Researcher: The target is a DUF982 domain-containing protein from Phyllobacteriaceae. The site is a largely helical surface with adjoining loops, and the binder is an antibody Fv.

Target sequence: MNRGYFSPPVTVALLIDRVGVYRNVLSAEEAARLLVGYWPKKGRAKRFAAMRACLEVGEGRADAKVARAAFIAAVHEAEIYVKD

Starting design: VH: QVQLVQSGGEVKKPGASVKVSCKASGYTSGLNIISWVRQAPGQGLEWMGWILAGSGITNYEQKFQGRVTMTTDTSTGTAYMELRSLTSDDTAVYYCARYIFIFSDTKGGMLLEVWGQGTTVTVSS VL: DIQLTQSPDSLAVSLGERATINCKSSQSLEDSDDLANYLAWYQQKPGQPPKLLIYWADTRASGVPDRFSGSGSGTDFTLTISSLQAEDVAVYYCQQDLEDPLTFGGGTKVDIK

Modeller: Both the structures and the binding outcomes here come from computation, not measurement. Numbering runs sequentially along each chain, not by an antibody scheme. Binder residues carry VH or VL, and the rest are the target's. Each design is compared with the template, the best design so far.

Researcher: Say whether VH G30Y, VH G109S and VL Y38N together raise binding.

Modeller: They do, by a large predicted margin, and become the template. In CDR-H1, VH Gly30 only grazes Glu59. As the pose shifts, VH Tyr30 settles among Met1, Asn2, Arg3, Ala28, Glu29, Ala32, Cys54, Leu55 and Gly58, hydrogen-bonding to the Asn2 and Arg3 backbone. VL Asn38 replaces packing on Arg44 with a hydrogen bond, while VH Ser109 stays peripheral. Filling that pocket probably matters most, though the mutations arrive together.

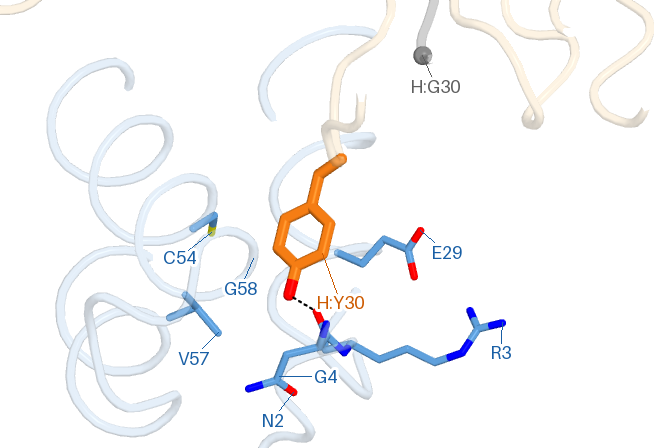
VH G30Y near Asn2, Arg3 and Cys54, with the old binder overlaid on the new pose, the old side chain gray, the new orange and target residues blue. In every panel, a dashed line is a polar contact in that particular model; the text goes by what most predictions agree on, which may be fewer bonds.

Researcher: If we make VH Y30W and VL D34M, do we lose affinity?

Modeller: No, predicted affinity is about level, and the template stays. VH Trp30 fills much the same pocket without tyrosine's backbone hydrogen bonds. In CDR-L1, VL Met34 trades a salt bridge to Arg44 for packing on Arg44 and Phe48. The pocket seems to accept another large aromatic, although opposing effects could be cancelling.

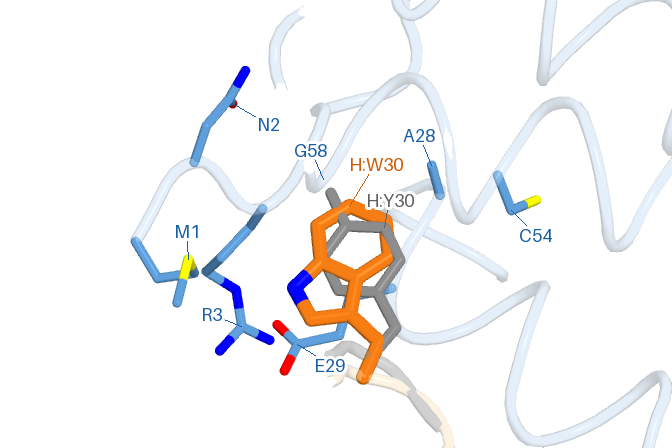
VH Y30W with Met1, Arg3, Glu29 and Cys54.

Researcher: Will VH L52Y and VL D33Y let the binder engage the target more strongly?

Modeller: No, far less strongly in the prediction. In CDR-H2, VH Leu52 rests on Arg33, whereas tyrosine reaches Ala32, Val36 and Leu55. VL Tyr33 lies against Lys42 and Gly43, giving up aspartate's hydrogen bonds to the Gly43 and Arg44 backbone. VH Tyr30 loses its backbone bonds too, so the added bulk may disturb both ends of the interface.

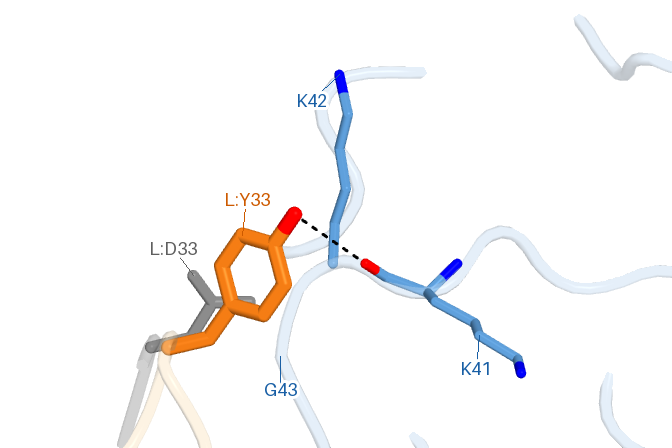
VL D33Y beside Lys41, Lys42 and Gly43, with the old binder overlaid on the new pose.

Researcher: Would dropping the design with VH Y30E, VL D97W and VL L98D mean missing a better binder?

Modeller: No, predicted binding declines sharply. VH Glu30 replaces the pocket-filling ring with a charge, plausibly unwelcome near Glu29. The two CDR-L3 positions previously only brush Arg44. The model cannot place this variant reliably, so its new contacts are unknown.

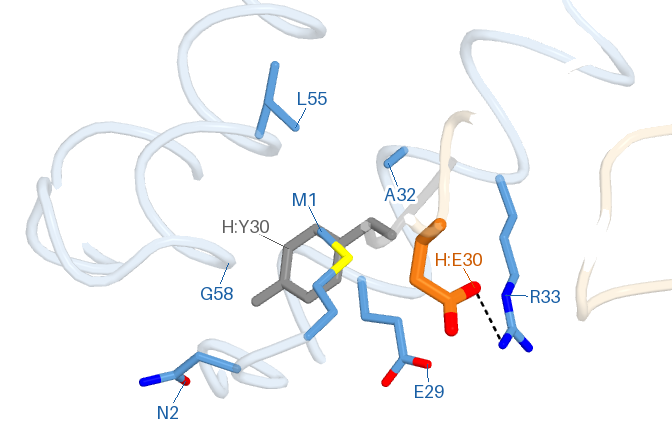
VH Y30E with Met1, Glu29, Ala32 and Leu55.

Researcher: Are VL D31L and VL D33Y likely to hurt the interaction?

Modeller: Yes, they are predicted to hurt it. VL Leu31 touches Gly43 in place of aspartate's salt bridge to Arg44. VL Tyr33 lies on Arg44 without the earlier backbone bonds, and VL Asn38 loses its hydrogen bond there. Nonpolar contact seems a poor substitute for this polar network.

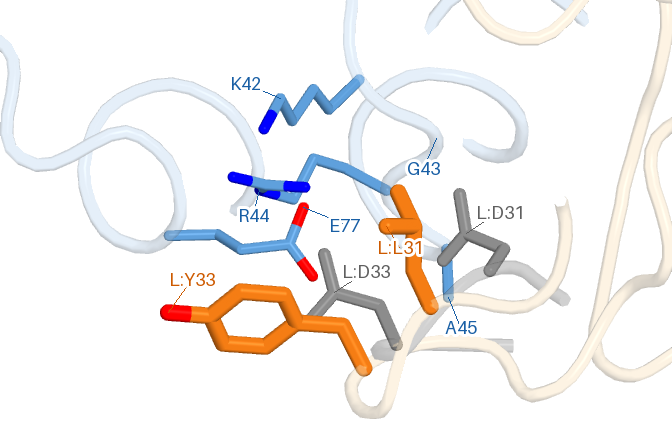
VL D31L and VL D33Y around Lys42, Gly43 and Arg44.

Researcher: What is the expected effect of VH S55Y and VH F103Y?

Modeller: They are expected to diminish binding greatly. The pose shifts, and VH Tyr55, whose serine just skims Arg33, takes over the pocket and backbone bonds of VH Tyr30. In CDR-H3, VH Phe103 sits against Phe48, Met51, Arg52 and Leu55, but tyrosine packs only on Ala49. Moving a different ring into the pocket apparently sacrifices the fit elsewhere.

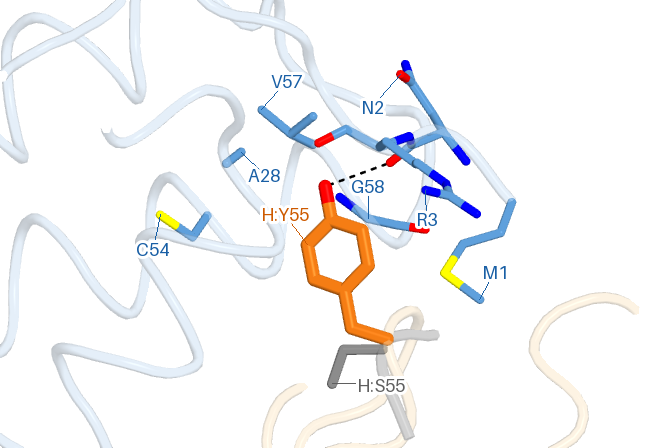
VH S55Y near Asn2, Arg3 and Gly58, with the old binder overlaid on the new pose.

Researcher: Say whether VH S29W with VL N38W raises binding.

Modeller: It doesn't; predicted binding drops steeply. VH Trp29 covers Met1 and Gly58, where serine makes little contact, and its neighbour VH Tyr30 loses the bonds to Asn2 and Arg3. VL Trp38 swaps the Arg44 hydrogen bond for packing on Arg44 and Phe48. The large rings may crowd out better interactions.

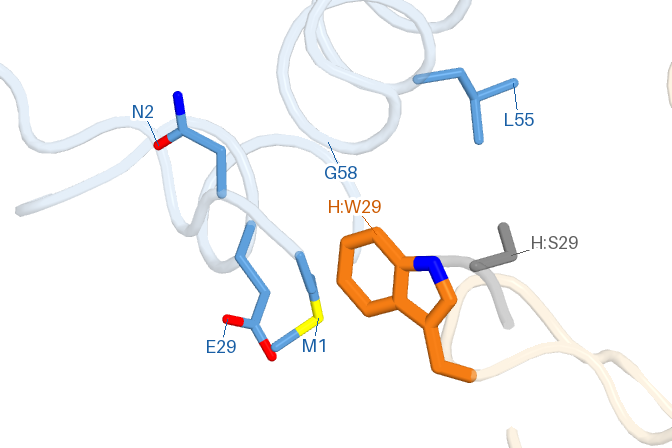
VH S29W with Met1, Leu55 and Gly58.

Researcher: If we make VH I57T and VH S109G, do we lose affinity?

Modeller: Yes, computed affinity falls heavily, and no dependable pose emerges. VH Ile57 leans on Tyr38, which the smaller, polar threonine may cover less well. VH Ser109 is only at the fringe of Arg44 and Phe48, but glycine could loosen CDR-H3. These modest contacts don't explain so large a loss.

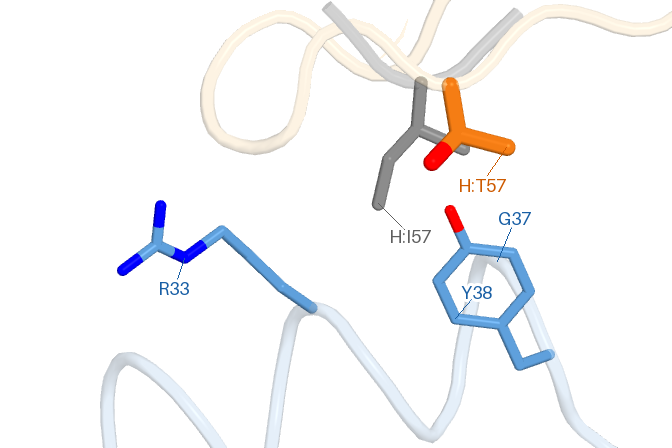
VH I57T near Arg33, Gly37 and Tyr38, with the variant overlaid on the earlier pose.

Researcher: Will VH L52Q, VH F103Q and VH S109I give stronger engagement?

Modeller: No, the modelled engagement is far weaker, and the placement is uncertain. Glutamines replace the leucine on Arg33 and the ring on the patch around Phe48 and Leu55, while isoleucine adds bulk near Arg44. Losing nonpolar packing is a plausible cause, but no single mutation can be blamed.

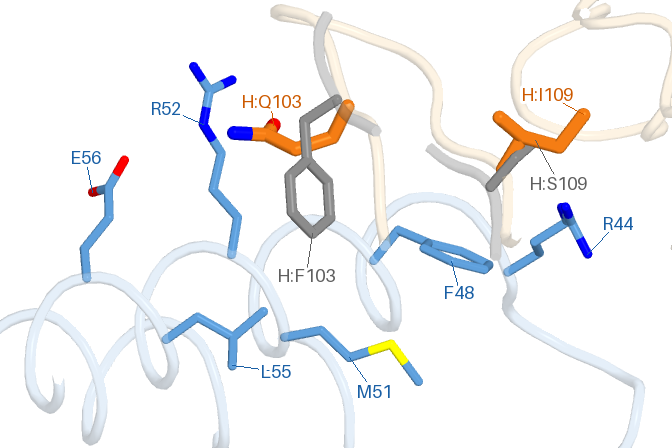
VH F103Q and VH S109I near Arg44, Phe48 and Leu55, with the variant overlaid on the earlier pose.

Researcher: Would dropping VH S29M with VH L31D cost us a better binder?

Modeller: No, binding is predicted to be much poorer, with no trustworthy structure. VH Ser29 contributes little contact, but VH Leu31 nestles against Ala32, Val36 and Leu55. Burying aspartate among those nonpolar side chains would probably be costly.

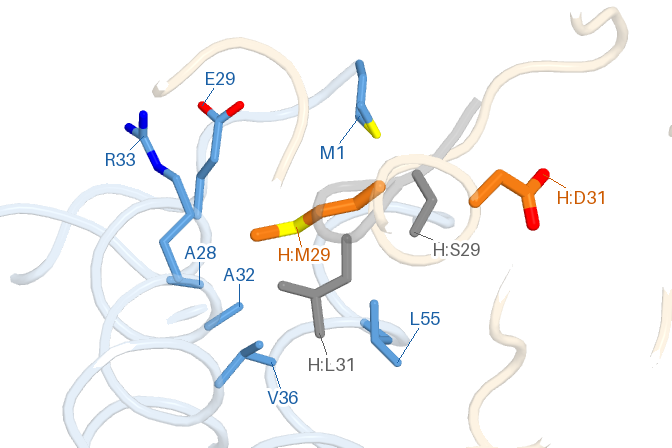
VH S29M and VH L31D near Met1, Ala32, Val36 and Leu55, with the variant overlaid on the earlier pose.

Researcher: Are VH W50F and VH F103N likely to hurt the interaction?

Modeller: Yes, the prediction is weaker binding. VH Phe50 keeps tryptophan's contact with Val36, but VH Asn103 leaves the hydrophobic patch for Ala49. VH Phe101 partly fills in at Phe48 and Arg52, yet the pose shifts and VH Tyr30 loses its backbone bonds. The patch seems to prefer phenylalanine at VH 103, though each replacement comes with other mutations.

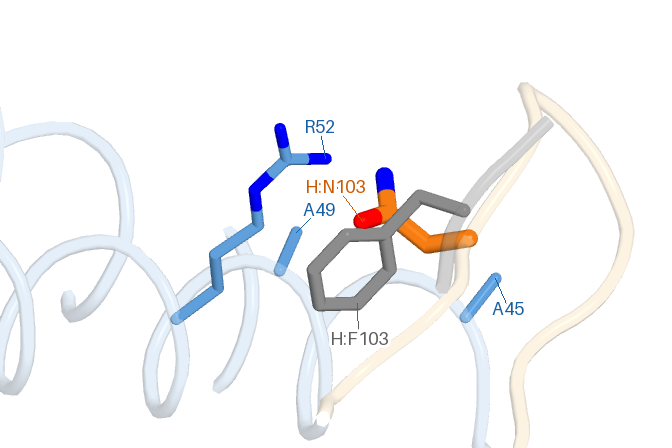
VH F103N beside Ala45, Ala49 and Arg52, with the old binder overlaid on the new pose.

Researcher: What should we expect from VH Y30V and VH L31I?

Modeller: Diminished binding is expected. VH Val30 reaches only Met1 and Glu29, and has no hydroxyl to offer the target's backbone. VH Ile31 keeps Ala32 and Leu55 but loses Val36. Both are hydrophobic, which suggests that reach and shape matter too.

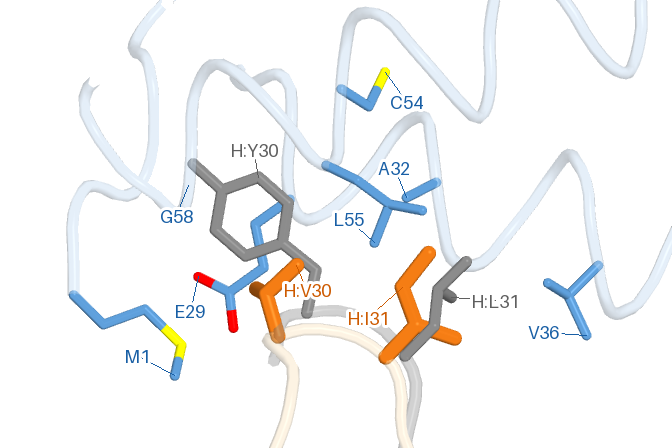
VH Y30V and VH L31I with Met1, Glu29, Ala32 and Leu55.

Researcher: Say whether VH I33V with VH L112P raises binding.

Modeller: It does in the prediction, and this becomes the template. VH Val33 draws back from Val36, and VH Met110 gains contact there. VH 112 has no lasting target contact as either leucine or proline. Proline may shape CDR-H3 favorably, but the contacts leave the gain largely unexplained.

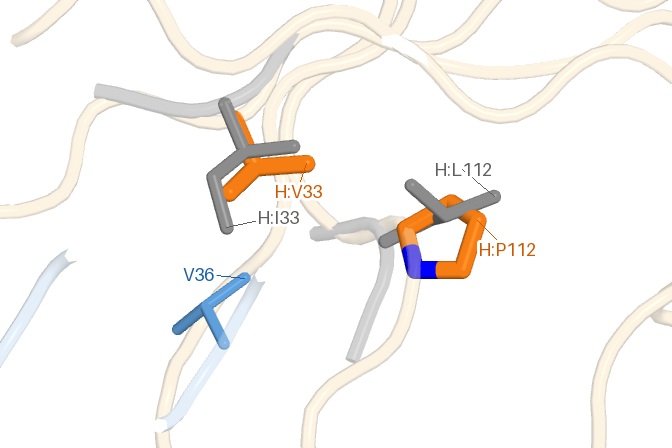
VH I33V and VH L112P, shown with Val36.

Researcher: If we make VH S104V, VH D105W and VH G108M, do we lose affinity?

Modeller: Yes, predicted affinity falls. VH 104 loses its light touch on Arg52, and VH Trp105 reaches that residue no better than aspartate. VH Met108 adds packing on Phe48 and Met51, but VH Met110 comes off Phe48 and VH Phe101 off Leu55. The extra bulk in CDR-H3 seems to displace existing contacts.

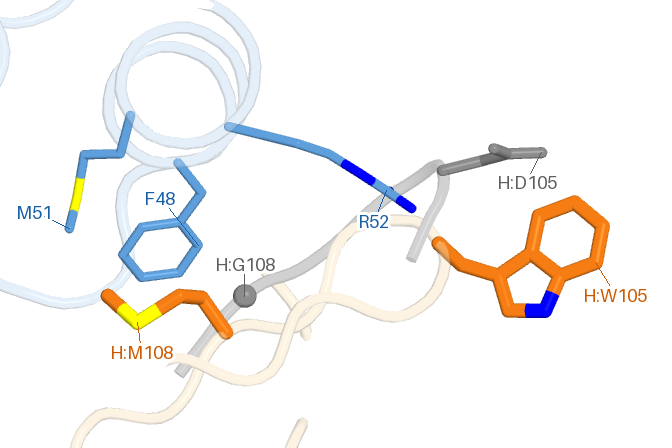
VH G108M and VH D105W near Phe48, Met51 and Arg52.

Researcher: Will VH Y30A and VH S109H let the binder engage more strongly?

Modeller: No, less strongly, as modelled. VH Ala30 makes no sustained contact, vacating the tyrosine's pocket. VH His109 merely skims Phe48, and VH Met110 loses Val36. This fits the need for a large ring at VH 30.

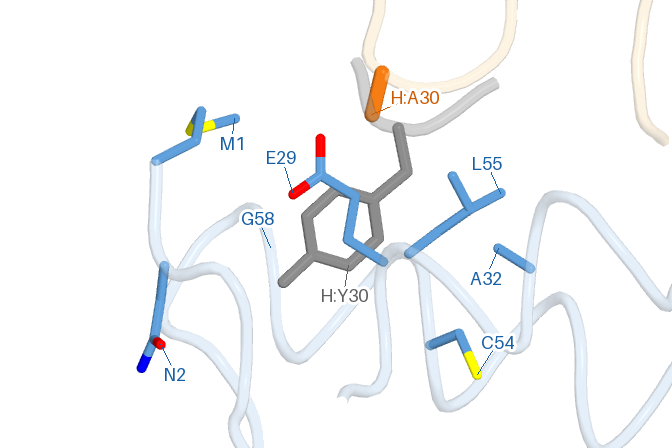
VH Y30A with Met1, Asn2, Cys54 and Leu55.

Researcher: Would dropping VH S29G with VL L98E mean missing a better binder?

Modeller: Yes, it is predicted to bind better, so it becomes the template. VH Gly29, like serine, has little contact. VL Glu98 forms a salt bridge to Arg44, where leucine offers only a backbone hydrogen bond. VH Gly108 and VH Ser109 gain hydrogen bonds to Arg44 as VL Asn38 loses its own. Charge pairing is a likely contributor, though it isn't isolated and the earlier design containing VL L98D fares poorly.

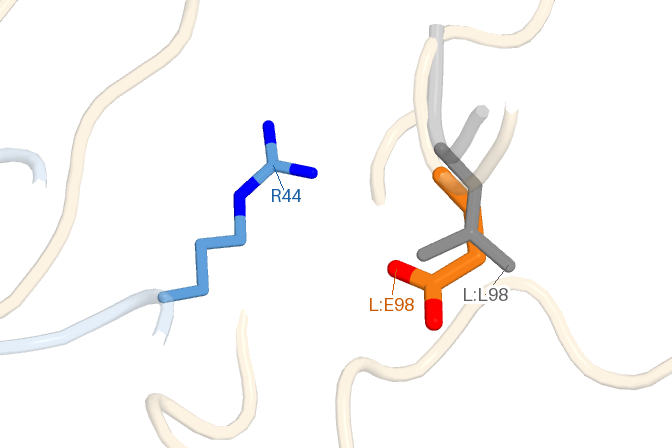
VL L98E beside Arg44.

Researcher: Are VL D34I and VL N38D likely to hurt the interaction?

Modeller: Yes, they are expected to weaken it. VL Ile34 exchanges the Arg44 salt bridge for packing on Phe48, and VL Asp38 loses asparagine's faint contact with Arg44. The CDR-H3 bonds to Arg44 also go, despite a new salt bridge from VL Asp100 to Lys41. An acid apparently needs the right placement to help.

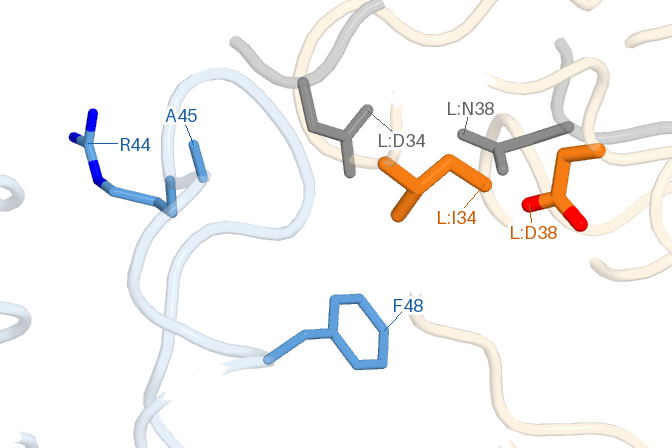
VL D34I and VL N38D near Arg44, Ala45 and Phe48.

Researcher: Which design comes out best overall?

Modeller: The one carrying VH S29G, G30Y, I33V, G109S and L112P with VL Y38N and L98E. It is predicted to bind far better than the start, with a confidently modelled interface.

Final design: VH: QVQLVQSGGEVKKPGASVKVSCKASGYTGYLNVISWVRQAPGQGLEWMGWILAGSGITNYEQKFQGRVTMTTDTSTGTAYMELRSLTSDDTAVYYCARYIFIFSDTKGSMLPEVWGQGTTVTVSS VL: DIQLTQSPDSLAVSLGERATINCKSSQSLEDSDDLANNLAWYQQKPGQPPKLLIYWADTRASGVPDRFSGSGSGTDFTLTISSLQAEDVAVYYCQQDEEDPLTFGGGTKVDIK

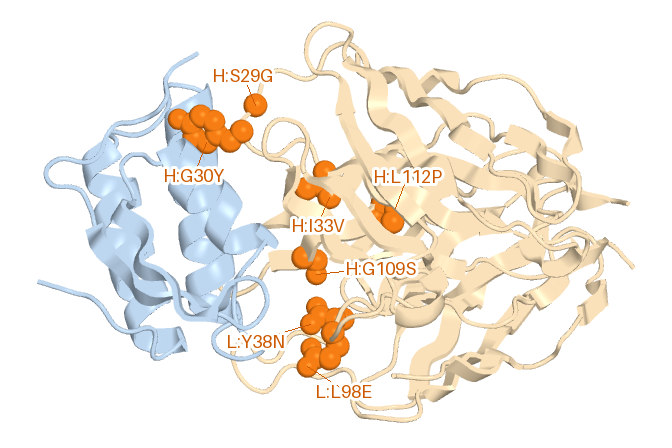
The whole final complex, with the target pale blue, the binder pale orange and side chains that differ from the start as orange spheres.

Researcher: So what does this target want from a binder?

Modeller: The predictions favor a large aromatic at VH 30, filling the pocket between the target's N-terminus and helices. Tyrosine also bonds to the backbone there, though tryptophan appears tolerated. They favor nonpolar cover across Val36, Phe48, Met51 and Leu55 from VH Leu31, Trp50, Phe101, Phe103 and Met110, with VH Leu52 and Ile57 against Arg33.

Arg44 appears to want well-placed acids and hydrogen-bonding partners: VL Asp31, Asp33, Asp34, Asp97 and Glu98, supported by VH Gly108 and Ser109.

Since mutations come in groups, the cautions are inferences. Avoid small or charged residues at VH 30, polar ones at VH 31 or 103, and stripping several acids from CDR-L1. Be wary of bulk at VH 29, 52, 55 or 108, where new contacts come with the loss of established ones.